The nanobody studied here covers a patch of a SnoaL-like domain-containing protein from Phyllobacterium, formed by two strands, the short loop joining them, part of a helix and the C-terminal tail. All structures and outcomes are computed, so they are forecasts of binding rather than measurements.

Target sequence: MPSNSPDVMSLERLARFGEDWRRHDLDACMHYFTDDAVYAASTGSGPGTIFAGRQAIQDELARIFQSLEAGSFKPGACCIAGDRGFALWSLDQRMPDGSIVTFEGIDVFAFRGNFLTLKDSYRKAFA

Starting nanobody: QVQLQESGGGLVQAGGSLRLSCAASGSVTNIDSMGWYRQAPGKEREFVAGIRKDGKTKYADSVKGRFTISRDNDTVYLQMNSLKPEDTAVYYCAAGVNLSSDKGDYYIYWGQGTQVTVSS

Folding the sequences together gives this model.
């Protein structure tokens, strides 16, 4: 029995989150997170910096959107299985010397209804 | 942690010159590239000039021949000659750190920016 309840995450809504991120639309992006959401970044301290709660996530997304060119993040294929899911992505990051480095990664999600409670990000390492 | 401190911005007449400096401090051992970007109001940030650890440089076409980037250890300089009103922008220093060996994870540190205003 397919669920069309607005309380269930859909592939369309998850893809729309990726597109809002690509456009650097901070306000739109923040509407996808629960108040107690966690963003586990693929960079930063240790295995990646943890941003817990809506305010910490908003501050970090603002920093990201200021530091990267809009459109450099490219959302890819999504998959949902119950209250979990993932989205593949790539990021074309311009380096200080002017060259472009392409990163590939994946976000692993947990959902509560049609909201994100966890965004756990990973990127492939270079050899 | 790397901190970047820009200096040298200001107001200058068209045709004039400015020299920007950006000093990196903190955990600077792994900085392998440094550069300058700029952002005018209402426009996207754009690349201006960059320099690698090996000394190789790159310039945006709009500044080639007028701007010169140089690096002394963990300080990068941008000599800006023959300035034009369209060079008016906030100039940001950037430093790239490779957090793993080779071409692994990159992290980019940004300065707070320094205003350059070129009046006609």
């Amino acid at each position: 029995m397919p669920s069309n309840s607005p309380d269930v995450m859909s592939l369309e809504r998850l893809a729309r989150f990726g597109e809002d991120w690509r456009r650097h639309d901070l306000d739109a992006c923040m509407h996808y997170f629960t108040d107690d959401a966690v963003y586990a970044a693929s960079t930063g301290s240790g295995p990646g910096t943890i941003f817990a709660g809506r305010q910490a996530i908003q501050d970090e997304l603002a920093r990201i959107f200021q530091s990267l060119e809009a459109g450099s993040f490219k959302p890819g294929a999504c998959c949902i299985a119950g209250d979990r899911g993932f989205a593949l992505w790539s990021l074309d990051q311009r380096m200080p010397d002017g060259s472009i480095v392409t990163f590939e990664g994946i976000d692993v999600f947990a959902f509560r209804g049609n909201f994100l409670t966890l965004k756990d990000s990973y990127r492939k390492a270079f050899a | 942690q790397v901190q970047l401190q820009e200096s040298g911005g200001g107001l200058v007449q068209a045709g004039g010159s400015l020299r920007l400096s950006c000093a990196a401090s903190g955990s600077v051992t792994n900085i392998d590239s440094m550069g300058w970007y700029r952002q005018a109001p209402g426009k996207e940030r754009e690349f201006v000039a960059g320099i690698r650890k090996d000394g190789k440089t790159k310039y945006a076409d709009s500044v080639k021949g007028r701007f010169t980037i140089s690096r002394d250890n963990d300080t990068v300089y941008l000599q800006m000659n023959s300035l034009k009103p369209e060079d008016t922008a906030v100039y940001y220093c950037a430093a790239g750190v490779n957090l793993s060996s080779d071409k692994g994870d990159y992290y980019i540190y940004w300065g707070q920016g320094t205003q350059v205003t070129v009046s006609s």

Residues are numbered sequentially along each chain, not by an antibody scheme, and mutations always refer to the binder. Initially, the binder's S33 (CDR1), R52 and K58 (CDR2) and F47 (framework) gather around target D97 and G98. Framework Y37 hydrogen-bonds to the backbone of target M95, and framework W110 meets the helix at target S67. From CDR3, A94 and I108 flank target P96, while Y106 lies across target M95, V101, F103 and F126.

The first candidate, S33→Y + D105→A + Y107→R, is expected to reduce affinity. Binder S33 sits against target D97, whereas the two CDR3 residues have no stable partner. The candidate cannot be placed reliably on the target. A tyrosine may crowd the loop, but any of the three mutations could be responsible, and the starting design stands.

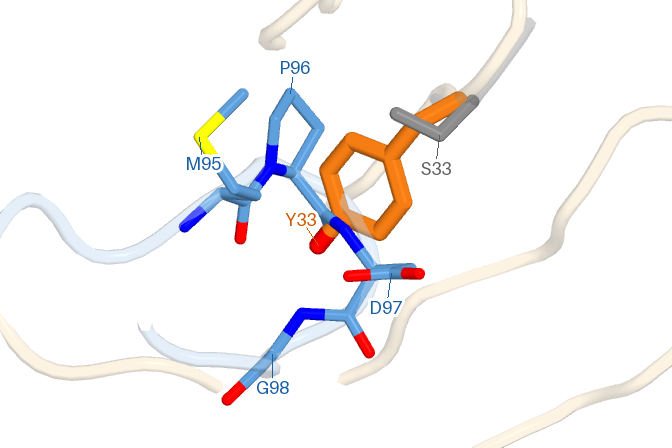
S33→Y is overlaid on the earlier pose beside target P96 and D97, with the old side chain gray, the new one orange and target residues blue. Here and below, any dashes link polar atoms that lie close in one sampled model; some don't hold up in repeat predictions, and the text doesn't count them.

Predicted affinity also falls with G35→D + I51→V. Binder G35 in CDR1 grazes target P96, and I51 in CDR2 grazes target D97. With the mutations, no dependable binding geometry emerges. Aspartate would add bulk and charge beside a nonpolar proline ring, a plausible cost that cannot be separated from the effect of the valine. Neither is kept.

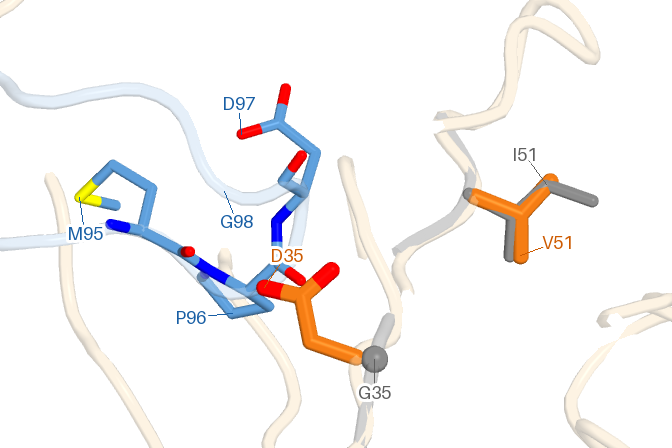
G35→D + I51→V is overlaid on the earlier pose near target P96 and D97.

G50→R, in CDR2, is expected to weaken binding and is set aside. The glycine lies at the edge of target P96 and D97. Arginine could in principle pair with that aspartate, yet the model finds no convincing complex, which suggests too little room for a long side chain.

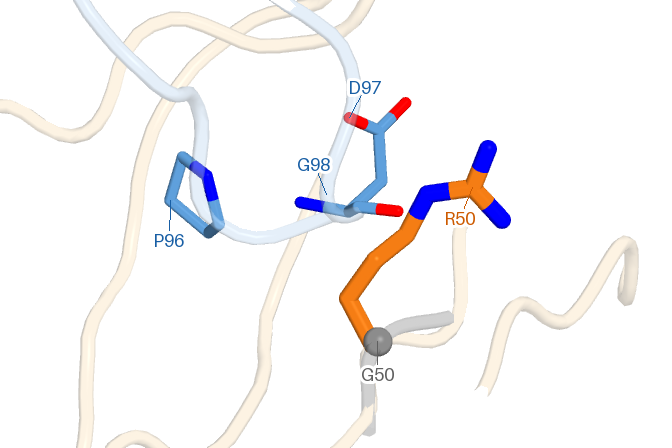
G50→R is overlaid on the earlier pose next to target P96, D97 and G98.

The CDR3 pair G96→Q + G104→F is expected to enhance affinity and becomes the best design so far. Both glycines only skim the target. Binder Q96 now rests against target M95 and P96, and binder F104 against target F103 and F126. Binder Y106 and Y107 gain hydrogen bonds to target Q93 and R63, respectively, while S33, F47 and K58 lose contacts around the loop. Added nonpolar contact probably helps, though neither mutation can claim the gain alone.

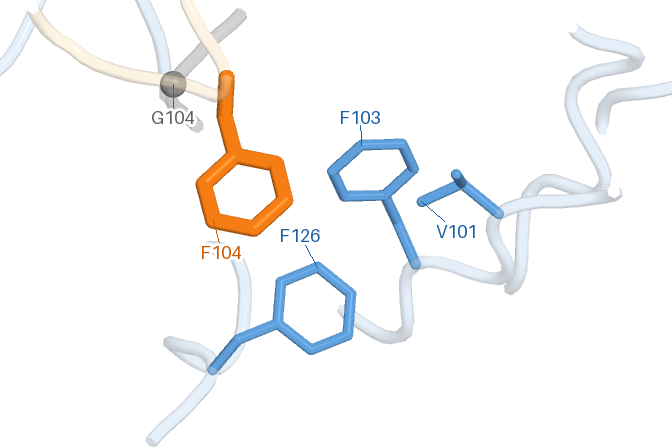
G104→F is shown near target V101, F103 and F126, with the old binder overlaid on the new pose.

With K103→P + F104→G + Y107→S, expected affinity is essentially unchanged, and the best design so far is retained. Binder position 103 stays in marginal contact with the target's tail. Glycine gives up the aromatic contacts at 104, serine drops the hold of Y107 on target R63 and S67, and binder I108 loses a backbone hydrogen bond to S67. The contacts do not explain why these losses cost so little.

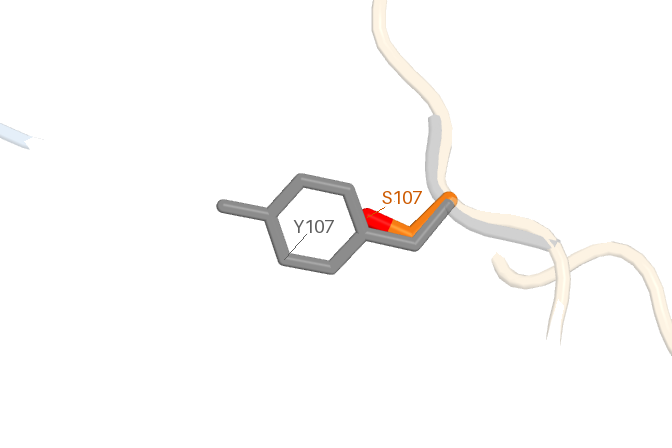
Y107→S is shown with the old binder overlaid on the new pose and no target residue close enough to draw.

Y106→F is expected to enhance affinity and is carried forward. Removing the hydroxyl ends a hydrogen bond to target Q93, but the ring keeps its place against Q93, M95 and F103. Binder W110 also gains a hydrogen bond to the backbone of target S67. This largely nonpolar site appears to value the ring more than the hydroxyl, which is costly to strip of water.

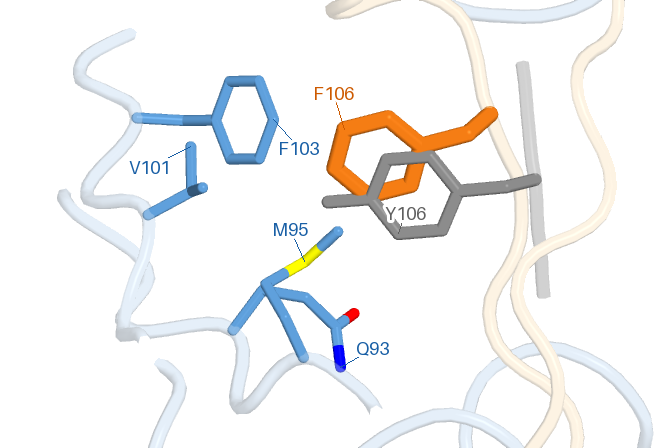
Y106→F is shown among target Q93, M95, V101 and F103.

A drop in predicted affinity follows F104→K + F106→L, so the phenylalanines stay. Binder F104, which in the best design so far leans on target V101 and F126, gives way to a lysine with no lasting partner. Leucine at 106 reaches target F103 but no longer Q93 or M95, and the backbone bond from binder I108 to target S67 disappears. Both mutations thin the hydrophobic contact, so both may contribute.

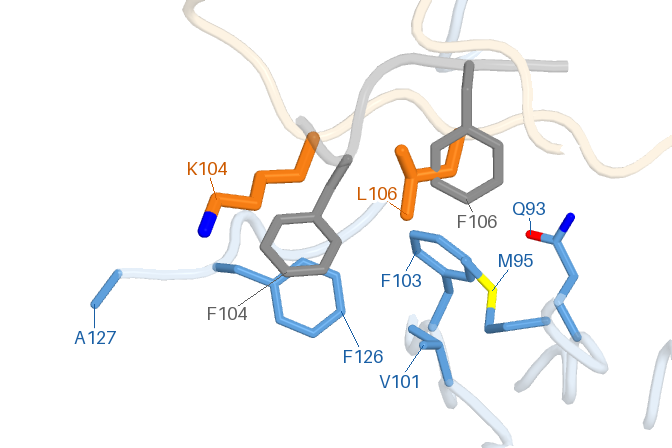
F104→K + F106→L is shown near target M95, V101, F103 and F126.

Q96→V + F106→L is expected to reduce affinity sharply. Both original side chains touch target M95, and without them the binder has no well-defined placement. Shortening two residues that converge on one methionine may leave it poorly covered. The previous candidate kept a pose with the same leucine, which casts suspicion on the valine without isolating it. The pair is dropped.

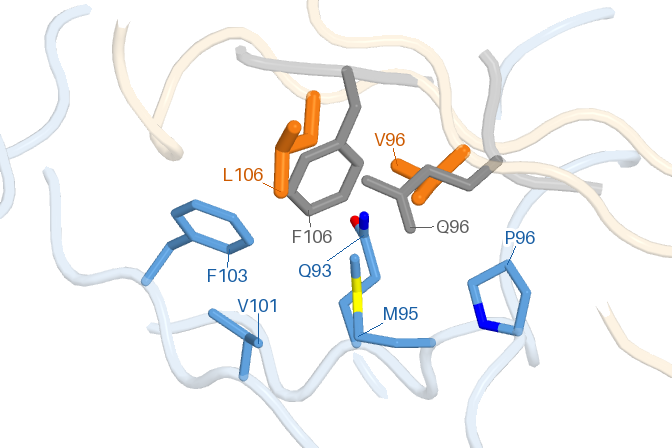
Q96→V + F106→L is shown around target Q93, M95, P96 and F103.

D102→F makes no appreciable difference to predicted affinity and is not adopted at this point. Neither aspartate nor phenylalanine at this CDR3 position engages the target consistently. A large change in chemistry seems to matter little where the side chain has no partner.

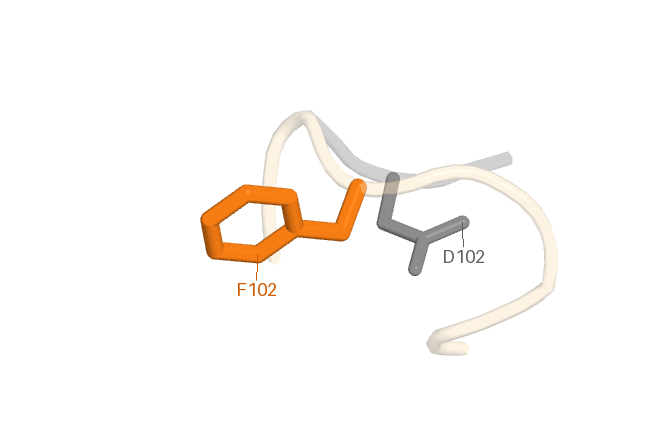
D102→F is shown with no target residue close enough to draw.

For Q96→L, the expectation is reduced affinity, and glutamine is retained. Leucine touches the same target residues, M95 and P96, but binder I108 loses its backbone hydrogen bond to target S67. Greater hydrophobicity is therefore not enough. The unbranched stem or polar tip of glutamine may better support the local shape of CDR3.

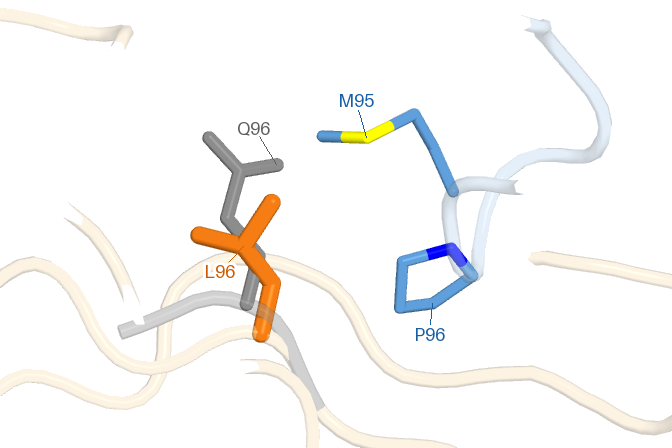
Q96→L is shown against target M95 and P96.

K58→N + D102→F + F104→G is expected to enhance affinity substantially, giving a new best design so far. Where binder K58 only brushes target D97, the shorter asparagine hydrogen-bonds to its backbone. Binder F102 still has no partner. G104 gives up close contact with target V101 and F126 and lies lightly along T43, F103, R123 and F126, while binder L99 and K103 gain contacts with target G44 and F126, respectively. Since D102→F was neutral alone, the new bond and a more flexible CDR3 are the likelier causes, in unknown proportion.

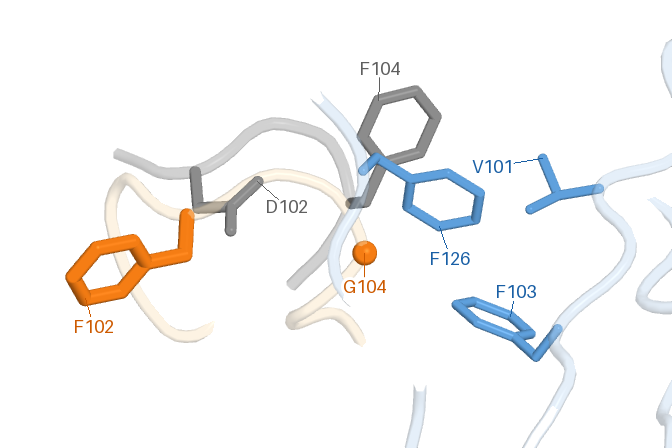
D102→F + F104→G is shown with target V101, F103 and F126.

Expected affinity rises with K103→P, which is also kept. The lysine touches target F126 and hydrogen-bonds to the backbone of A127, whereas proline merely grazes target F103. Binder L99, D105 and W110 lose contacts too. In exchange, binder S33 returns to target D97, and framework R45 forms a salt bridge with target E69, although it also nears the like-charged R94. Proline restricts the backbone and may favor a CDR3 shape that seats the whole binder better.

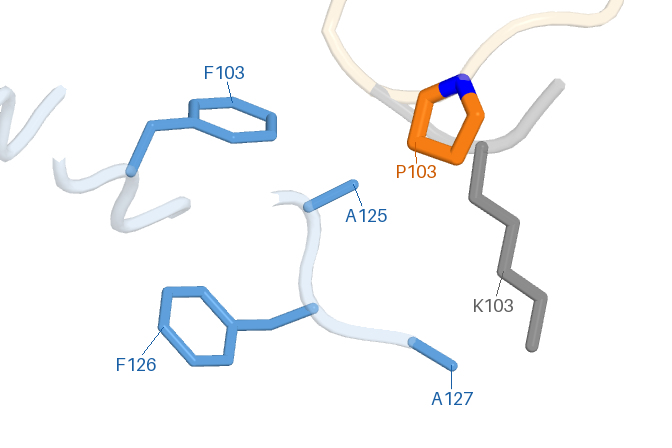
K103→P is shown near target F103, F126 and A127.

Y107→E is expected to reduce affinity markedly and is rejected. The tyrosine lies along the helix at target R63 and S67 and hydrogen-bonds to the R63 backbone. Glutamate instead makes a salt bridge with R63 and a hydrogen bond to target T43. However, the binder loses its S33 contact, its R45 salt bridge and its I108 backbone bond. In this design, an ion pair apparently cannot replace the ring's broad contact with the helix.

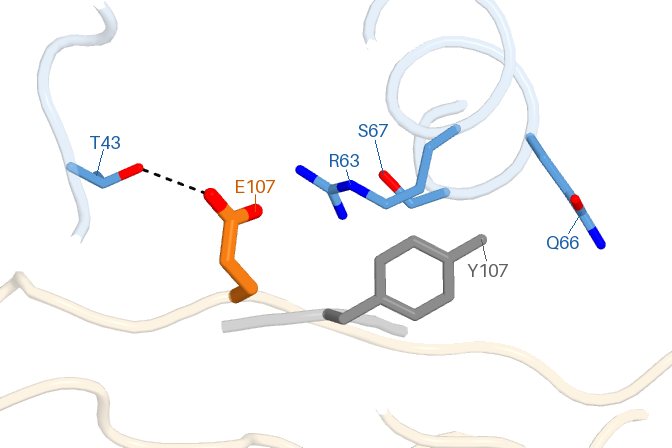
Y107→E is shown with target T43, R63, Q66 and S67.

A large loss of predicted affinity accompanies G50→H + D105→S + Y107→S, and none of them is retained. Binder G50 borders target P96 and D97, D105 rests on target T43, and Y107 holds the helix. The candidate settles into no credible pose. Histidine may crowd the loop, as arginine seemed to, but the two serines could also contribute.

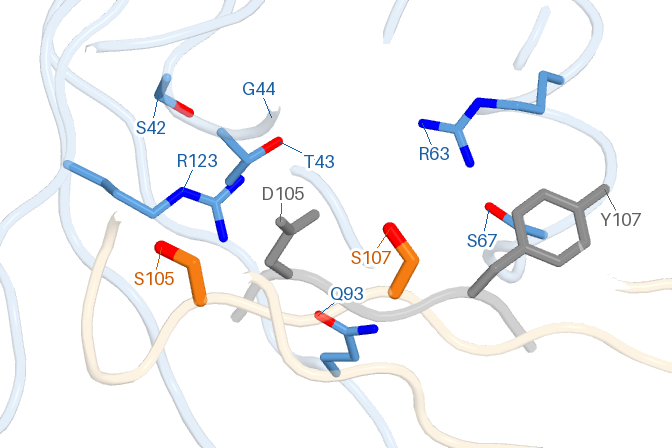
D105→S + Y107→S is shown near target T43, G44, R63 and S67.

G35→V alone is expected to cut affinity severely, so glycine stays. Binder G35 is in faint contact with target P96, and valine leaves the complex without a reliable arrangement. Together with the earlier aspartate candidate, this suggests that the problem is space rather than charge: the missing side chain leaves room for the target's proline.

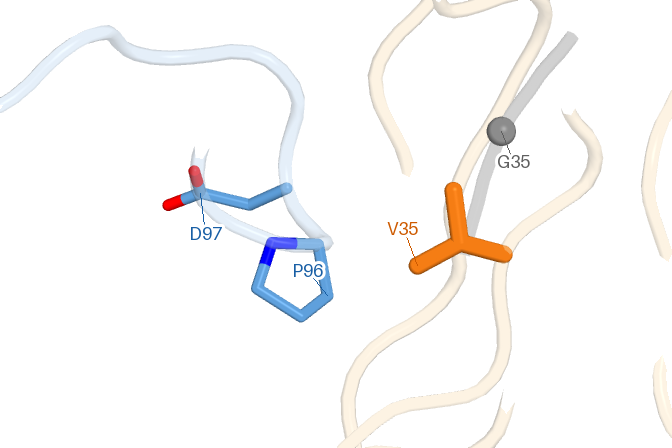
G35→V is shown beside target P96 and D97.

The conservative CDR3 mutation I108→V is expected to reduce affinity and is not carried forward. Valine keeps the backbone bond to target S67 and the contacts with Q93, M95 and P96. Binder Q1 and L99 gain contacts, but S33 leaves target D97 and R45 parts from target E69. Isoleucine's extra carbon may help set the angle at which the binder sits.

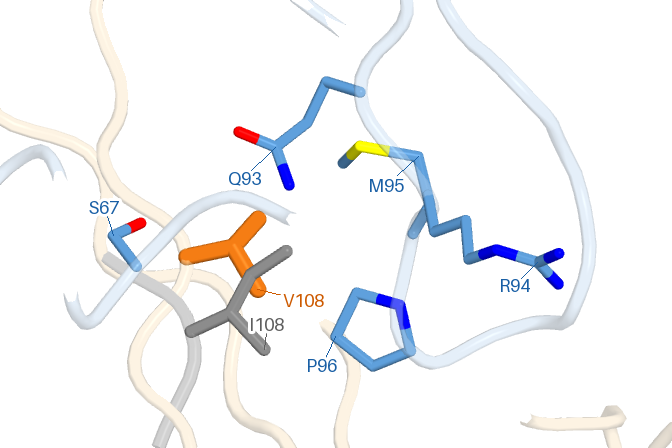
I108→V is shown among target S67, Q93, M95 and P96.

Modelled affinity declines with I51→H + G104→W, leaving the best design so far in place. Histidine loses the slight contact of binder I51 with target D97. Tryptophan spreads over target F103, R123, A125 and F126, but the backbone hydrogen bond that G104 now makes to R123 is gone. Binder L99 and P103 gain contacts, while those of S33 and R45 lapse. The extra surface seems not to repay these losses, though the histidine may share the blame.

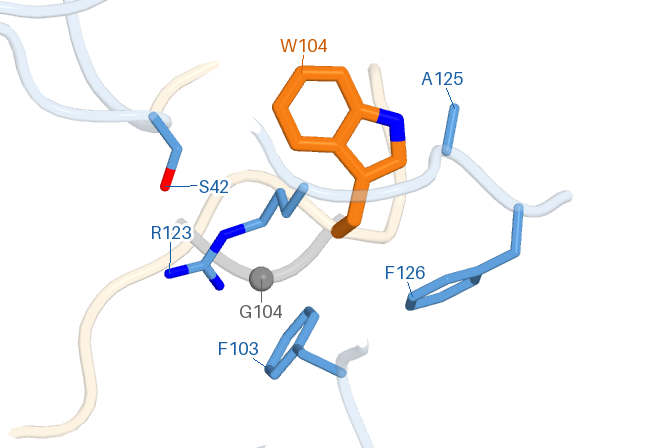
G104→W is shown against target F103, R123, A125 and F126.

G104→A is expected to reduce affinity greatly and is discarded. Its methyl group touches target F103 and F126, but the backbone bond to R123 is lost, as are the contacts of binder S33 and R45. New contacts by binder D105 and W110 do not compensate. This version of CDR3 probably needs a backbone conformation that glycine adopts most easily. The aromatic residues tried here may recover part of that cost through contact, which alanine is too small to do.

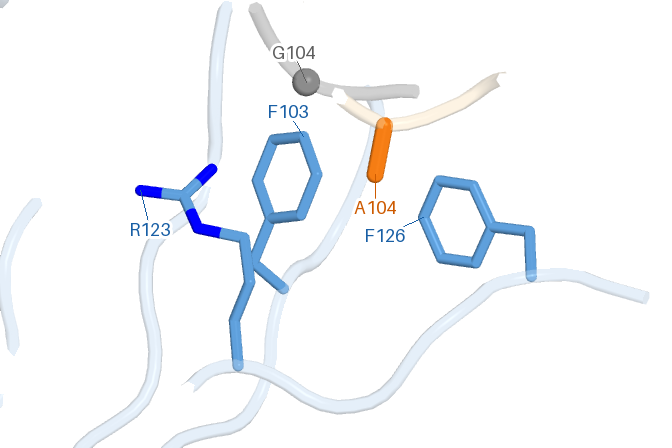
G104→A is shown near target F103, R123 and F126.

The best design overall carries K58→N + G96→Q + D102→F + K103→P + Y106→F, with position 104 back at glycine. Its interface is confidently modelled, and its predicted affinity is far higher than that of the starting nanobody.

Final nanobody: QVQLQESGGGLVQAGGSLRLSCAASGSVTNIDSMGWYRQAPGKEREFVAGIRKDGKTNYADSVKGRFTISRDNDTVYLQMNSLKPEDTAVYYCAAQVNLSSFPGDFYIYWGQGTQVTVSS

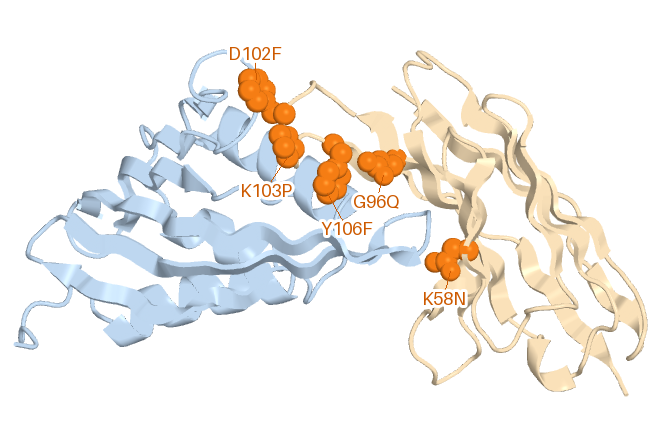
The final complex is shown with the target pale blue, the binder pale orange and side chains that differ from the start as orange spheres.

The predictions favor a binder that encloses the target's M95–D97 segment without crowding it. Binder Q96, F106 and I108 cover target M95, with glutamine preferred to leucine at 96, phenylalanine to tyrosine at 106, and isoleucine to valine at 108. Glycines at binder positions 35 and 50 appear to leave room for target P96 and D97, while Y37 and N58 hydrogen-bond to that segment's backbone, although the benefit of N58 is not isolated. The target's helix favors tyrosine at binder position 107, supported by bonds from I108 and W110 to target S67, and binder R45 pairs with target E69 just beyond it. Within CDR3, proline at 103 followed by glycine at 104 is favored, probably for backbone shape, while position 102 accepts either residue tried. The predictions argue against added bulk at 35 or 50, glutamate at 107, smaller aliphatic residues at 96, 106 or 108, and any side chain at 104 that gains local contact at the expense of the wider interface.